# Mutating a minibinder against a DUF6894 protein

The target was a DUF6894 domain-containing protein from Sphingomonadales.

Target sequence: MPRYYFNVCCDRFEATDVVGEYCRDRTAAHQEALRAARAIVRKQLSAEELPQRGWIEVEDERHRTILRVPLRSVAY

Starting binder sequence: PPSFKAKSFRVKPKDLLNSSSSVARILQILASIFTAFVKEAEEERREDSFELRARIVFEDDDTLVIYIVAA

A model of the two together, with the target as the first chain:
Amino acid sequence: MPRYYFNVCCDRFEATDVVGEYCRDRTAAHQEALRAARAIVRKQLSAEELPQRGWIEVEDERHRTILRVPLRSVAY
Amino acid sequence: PPSFKAKSFRVKPKDLLNSSSSVARILQILASIFTAFVKEAEEERREDSFELRARIVFEDDDTLVIYIVAA
Repeated sequence: MPRYYFNVCCDRFEATDVVGEYCRDRTAAHQEALRAARAIVRKQLSAEELPQRGWIEVEDERHRTILRVPLRSVAY
Repeated sequence: PPSFKAKSFRVKPKDLLNSSSSVARILQILASIFTAFVKEAEEERREDSFELRARIVFEDDDTLVIYIVAA
């Protein structure tokens, strides 16, 4: 089961996931990134800058970015 | 307890990180992600009662390491 890393990126900070999470495949990792993005947006009910200018980066075991999930894509 | 209940993030702020409110904001964002992962993790139908504990360690002038643990 591959390990994926879920980083939080925006213009104000970059948070790199050190531990990572095991996911069955890339599709599962994409679903986890969507869940993380929704959790952030749900907590940011006001028009905060993070949802407009932030994203989740998913990295594979080699730390290569394979997906980006803009937070604004799950806002609304 | 499963290891997925512990996360750490290496944070590099892009602005001056010198206010307590800025650090608290980063913690809230990361805690939201961690809570989502813990609740979505399939370790059976456990009770939804837990607390998050966070520890912040400054590694150098521009890097924080934030450890989050579910209890």

Every structure, and every gain, loss or lack of change described here, was computed rather than measured.

## The loop and the adjoining helix

The first candidate combined S8R, in the binder's first strand, with K14R, in the following loop, and computed binding went down sharply. S8 had made a backbone hydrogen bond with target V18. K14 had lain against target residues D11 to E14 and hydrogen-bonded to the backbone of target C10 and R12. The mutant could not be placed reliably, so keeping the charge at 14 was not enough in this pairing.

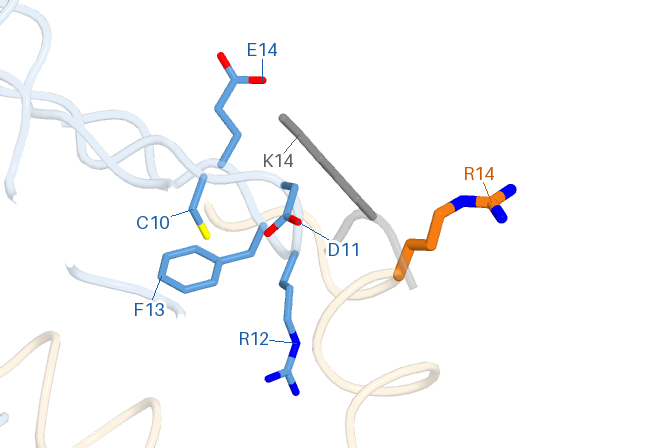
K14R overlaid on the earlier pose, with the old side chain gray, the new one orange and target C10 to E14 blue. Dashes in these pictures mark polar contacts in a single prediction; only those that persist from model to model count as bonds in the text.

K14P with R25W, in the binder's first helix, was predicted to be damaging. R25 had formed a salt bridge with target E48 and a hydrogen bond with target Q44. No dependable pose emerged, but tryptophan cannot make that bridge, and proline lacks both lysine's reach and a backbone NH.

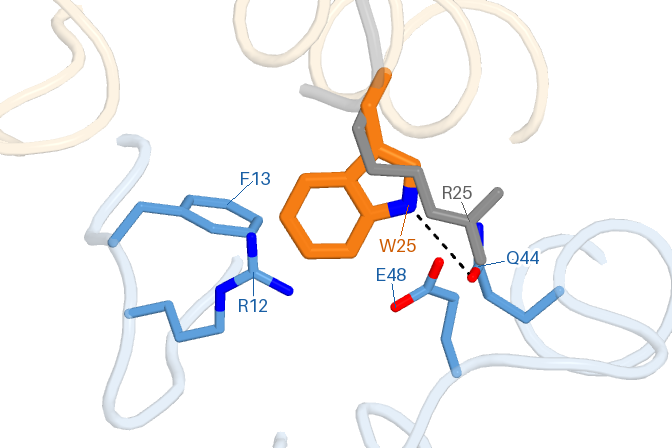
R25W beside target R12, F13, Q44 and E48.

With R25Y and S32A, both in the helix, computed binding went up. Y25 gave up arginine's polar contacts to rest against target R12 and F13. S32 had only grazed target A39 and K43, whereas alanine settled against A39. Either nonpolar packing or alanine's preference for helices may have helped. This candidate became the running best.

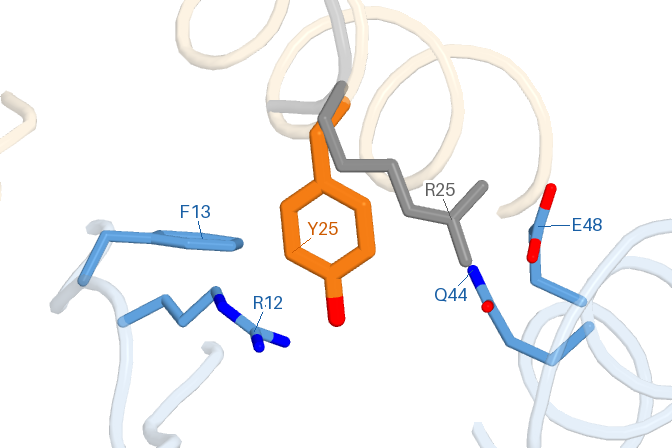
R25Y with target R12, F13, Q44 and E48.

K14D in the loop and I26W in the helix were predicted to be severely damaging, and left the binder's position uncertain. K14 had by then also been forming a salt bridge with target E14, which aspartate would tend to repel. I26 had touched target F13, where tryptophan may have been too bulky.

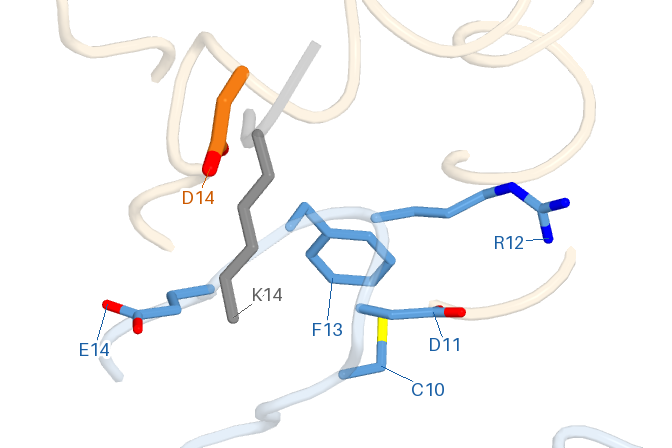
K14D overlaid on the earlier pose, beside target C10 to E14.

## The pairing strand and the helix face

Computed binding went down steeply with V11Y in the strand and I33G in the helix. V11 had sat against target F13 and A15, and I33 against target V8, A36 and I40. Without a trustworthy model of the complex, crowding by tyrosine and loosening of the helix by glycine both remained plausible.

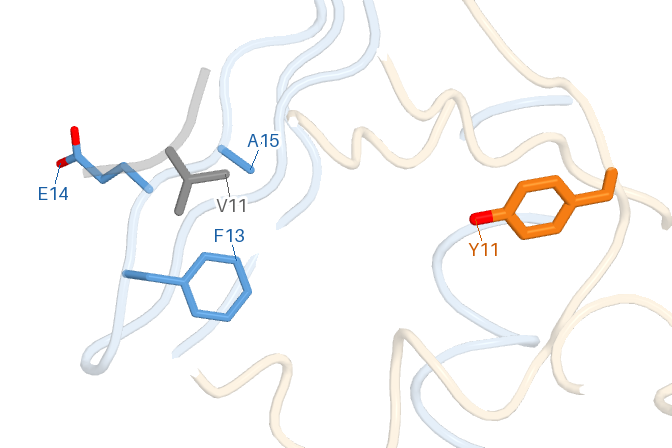
V11Y overlaid on the earlier pose, near target F13, E14 and A15.

The next candidate, V11G with the helix mutation I29M, was predicted to be highly damaging, and it found no convincing binding mode. Glycine removed valine's packing surface and is a poor strand former. Methionine put a more flexible chain where I29 had met target F13 and I40. Either could have been responsible.

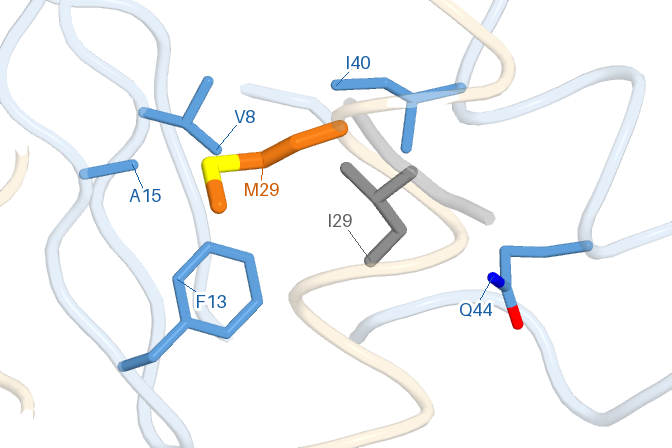
I29M overlaid on the earlier pose, among target V8, F13, A15, I40 and Q44.

S8K, together with F58E in the binder's second strand, was predicted to be tolerated, though neither was kept. K8 retained the backbone bond to target V18 and added side-chain contact with it, while position 58 had no lasting target contact in either form. Since position 8 accepted a long cation, K14R seemed the likelier problem in the first candidate.

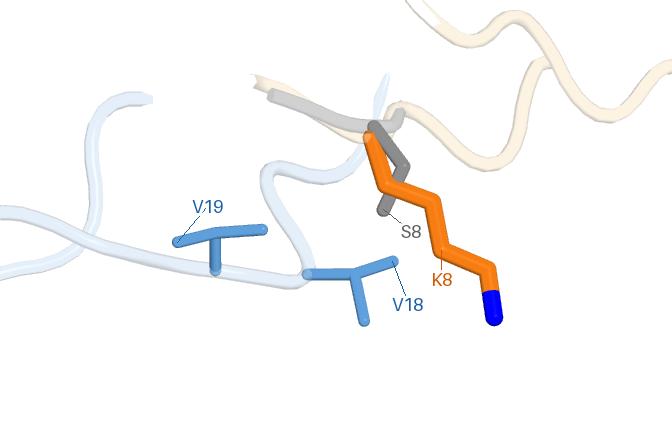
S8K beside target V18 and V19.

K12M in the strand and F37L in the helix sent computed binding down. M12 preserved the backbone bond to target E14. F37, however, had spanned target F6, E21, E32 and A36, and leucine reached only E32, which made loss of the broad ring the more probable cause.

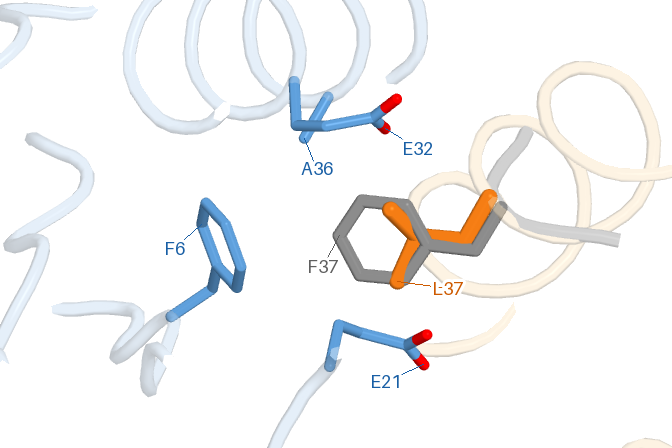
F37L with target F6, E21, E32 and A36.

The strand mutation A6R and the helix mutation L30F were predicted to be strongly damaging. Position 6 merely brushed target V19 before and after. L30 had lightly touched target V8 and A15; F30 pressed against target F13 and A15, and binder F37 lost contact with target E21. The larger ring may have shifted the helix, although these modest changes did not explain so large a drop.

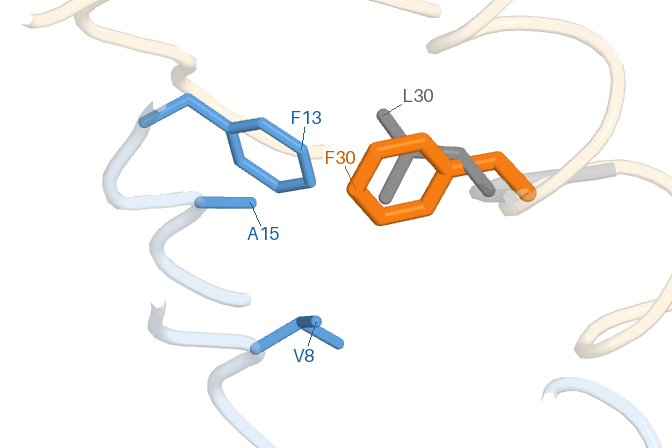
L30F near target V8, F13 and A15.

Computed binding held steady with K12R and Y25F, and the running best stayed as it was. The new arginine kept the backbone bond to target E14. F25 lay against target R12 and F13 as tyrosine had, suggesting that the hydroxyl mattered little. Binder I29 also reached target Q44, without evident benefit.

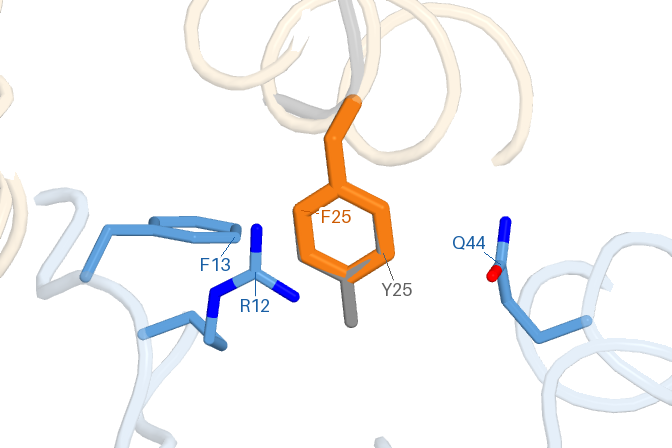
Y25F beside target R12, F13 and Q44.

## Around target D17 and E21

K7T in the strand and N18W in the loop were predicted to be advantageous, and both entered the running best. K7 had formed salt bridges with target D17 and E21 and a hydrogen bond to the backbone of target G20, whereas T7 only skimmed target D17 and V19. Neither residue at 18 engaged the target steadily.

Elsewhere, binder K5 took up a salt bridge with target E21, while binder D15 gained a backbone bond, and L16 a packing contact, with target R12. Binder K14 let go of target E14, and Y25 of target R12. The gain may therefore have been indirect, and it could not be assigned to either mutation.

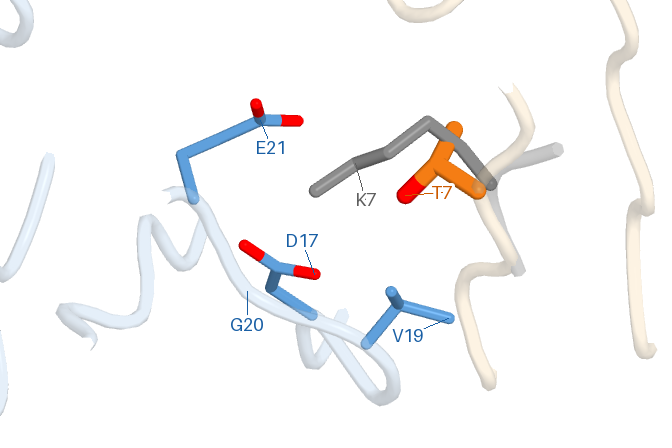
K7T with target D17, V19, G20 and E21.

With the helix mutations A32F and F34R, computed binding went far down. F32 added target I40 to alanine's contacts with target A39 and K43. F34 had scarcely reached target E21, whereas R34 formed salt bridges with target D17 and E21 and bonded to the backbone of target G20. But binder I33 moved from target A36 and I40 to target F6, V8 and I56, and binder F37 lost target F6. The new contacts apparently came at the price of a displaced helix.

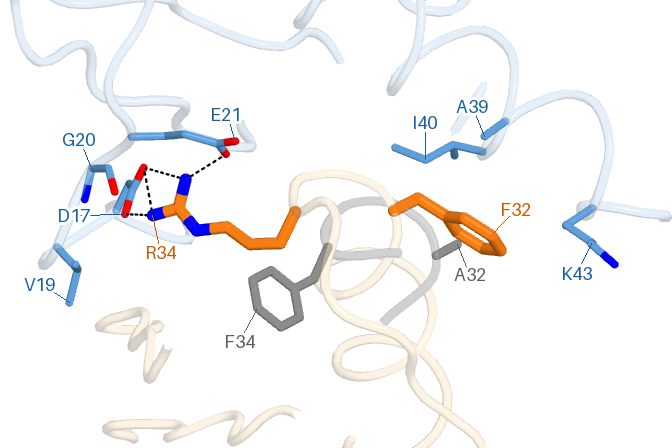
A32F and F34R with target D17, G20, E21, A39, I40 and K43.

T7N and F9N, both in the strand, were predicted to be very damaging, and the complex could not be modelled with confidence. T7 had made little contact, but F9 had covered target A15, T16 and D17. Asparagine could hardly replace that surface, and two of them may also have weakened the strand.

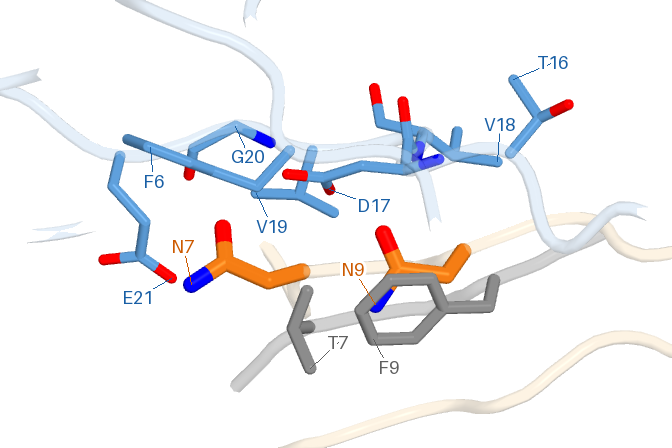
F9N and T7N overlaid on the earlier pose, near target F6 and T16 to E21.

## Along the strand, loop and helix

R10Y in the first strand and R55E in the second moved computed binding up, and both were carried forward. Like arginine, Y10 made a backbone bond with target T16 and leaned on target V18. Position 55 still had no persistent target contact, and binder L30 came to rest on target A15. The contacts explained little, though tyrosine's liking for strands may have contributed.

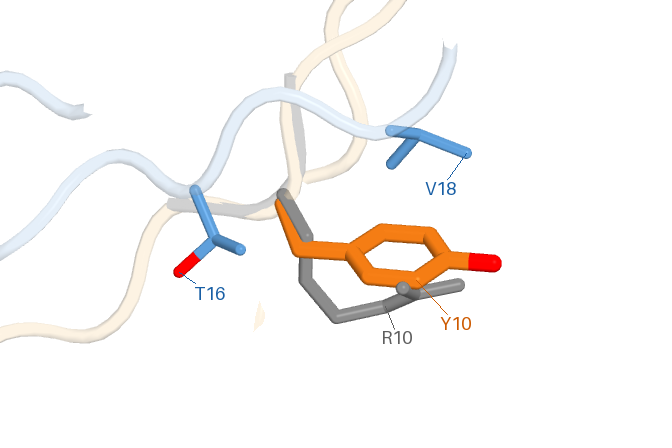
R10Y beside target T16 and V18.

K14P, this time paired with I26A, was predicted to be severely damaging and gave no reliable pose. Proline would be expected to disturb the loop's hydrogen bonds to target C10 and R12, while alanine removed most of the side chain that had met target F13.

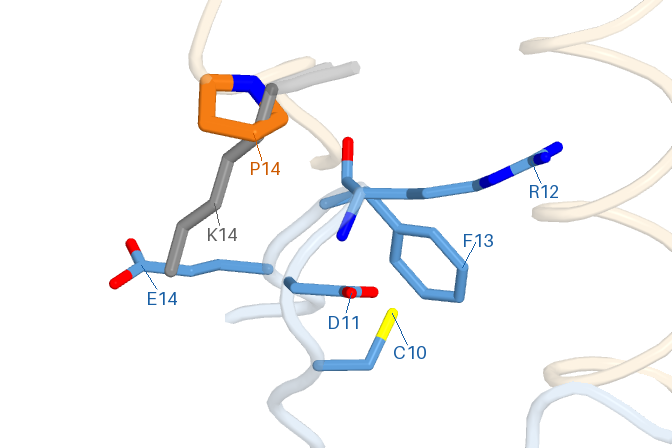
K14P with target C10 to E14.

Trimming the helix with I29V and I33A was predicted to be tolerated, but the pair was not adopted. V29 kept isoleucine's contacts with target I40 and L50; A33 kept target I40 but lost target A36. Binder Y25, L30 and A32 gained contacts with target L50, V8 and I40 respectively, perhaps compensating for the lost bulk.

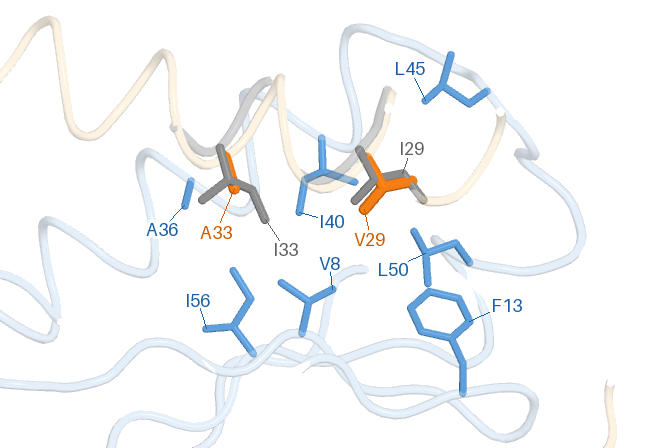
I29V and I33A among target V8, F13, A36, I40 and L50.

## The whole interface

The best design overall carried K7T, R10Y, N18W, R25Y, S32A and R55E. Its computed binding was far above that of the start, and its interface was modelled with confidence.

Final binder sequence: PPSFKATSFYVKPKDLLWSSSSVAYILQILAAIFTAFVKEAEEERREDSFELRAEIVFEDDDTLVIYIVAA

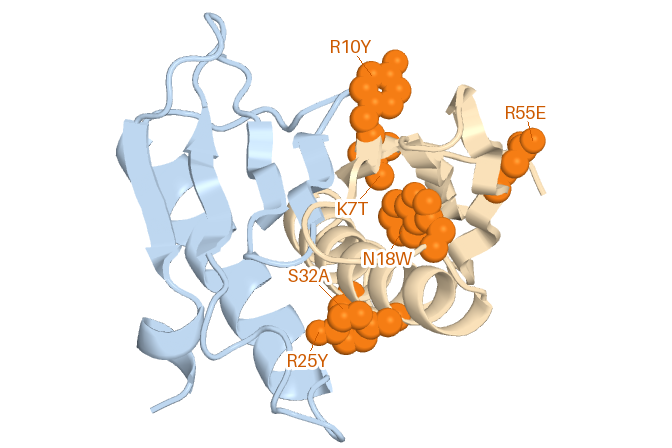
The final complex, with the target pale blue, the binder pale orange and the side chains that differ from the start as orange spheres.

The predictions favored a binder strand whose positions 8, 10 and 12 paired through the backbone with target V18, T16 and E14. Those side chains could vary, whereas candidates replacing the intervening hydrophobic F9 or V11 fared badly. In the loop, the favored arrangement had K14, D15 and L16 gathered around target R12. Every replacement of K14 lowered computed binding, though each came with a second mutation.

On the helix, the predictions favored aliphatic residues at 26, 29, 30 and 33, facing the patch around target F13, A15 and I40, with some room to shrink 29 and 33. They also favored tyrosine or phenylalanine at 25, alanine at 32 and phenylalanine at 37. Salt bridges from binder K5 to target E21 and from binder E40 to target R35 completed the interface. With the caution that mutations came in pairs, the things to avoid were glycine in the contacting strand or helix, large aromatics at 26, 30 or 32, and new salt bridges gained at the expense of the helix's packing.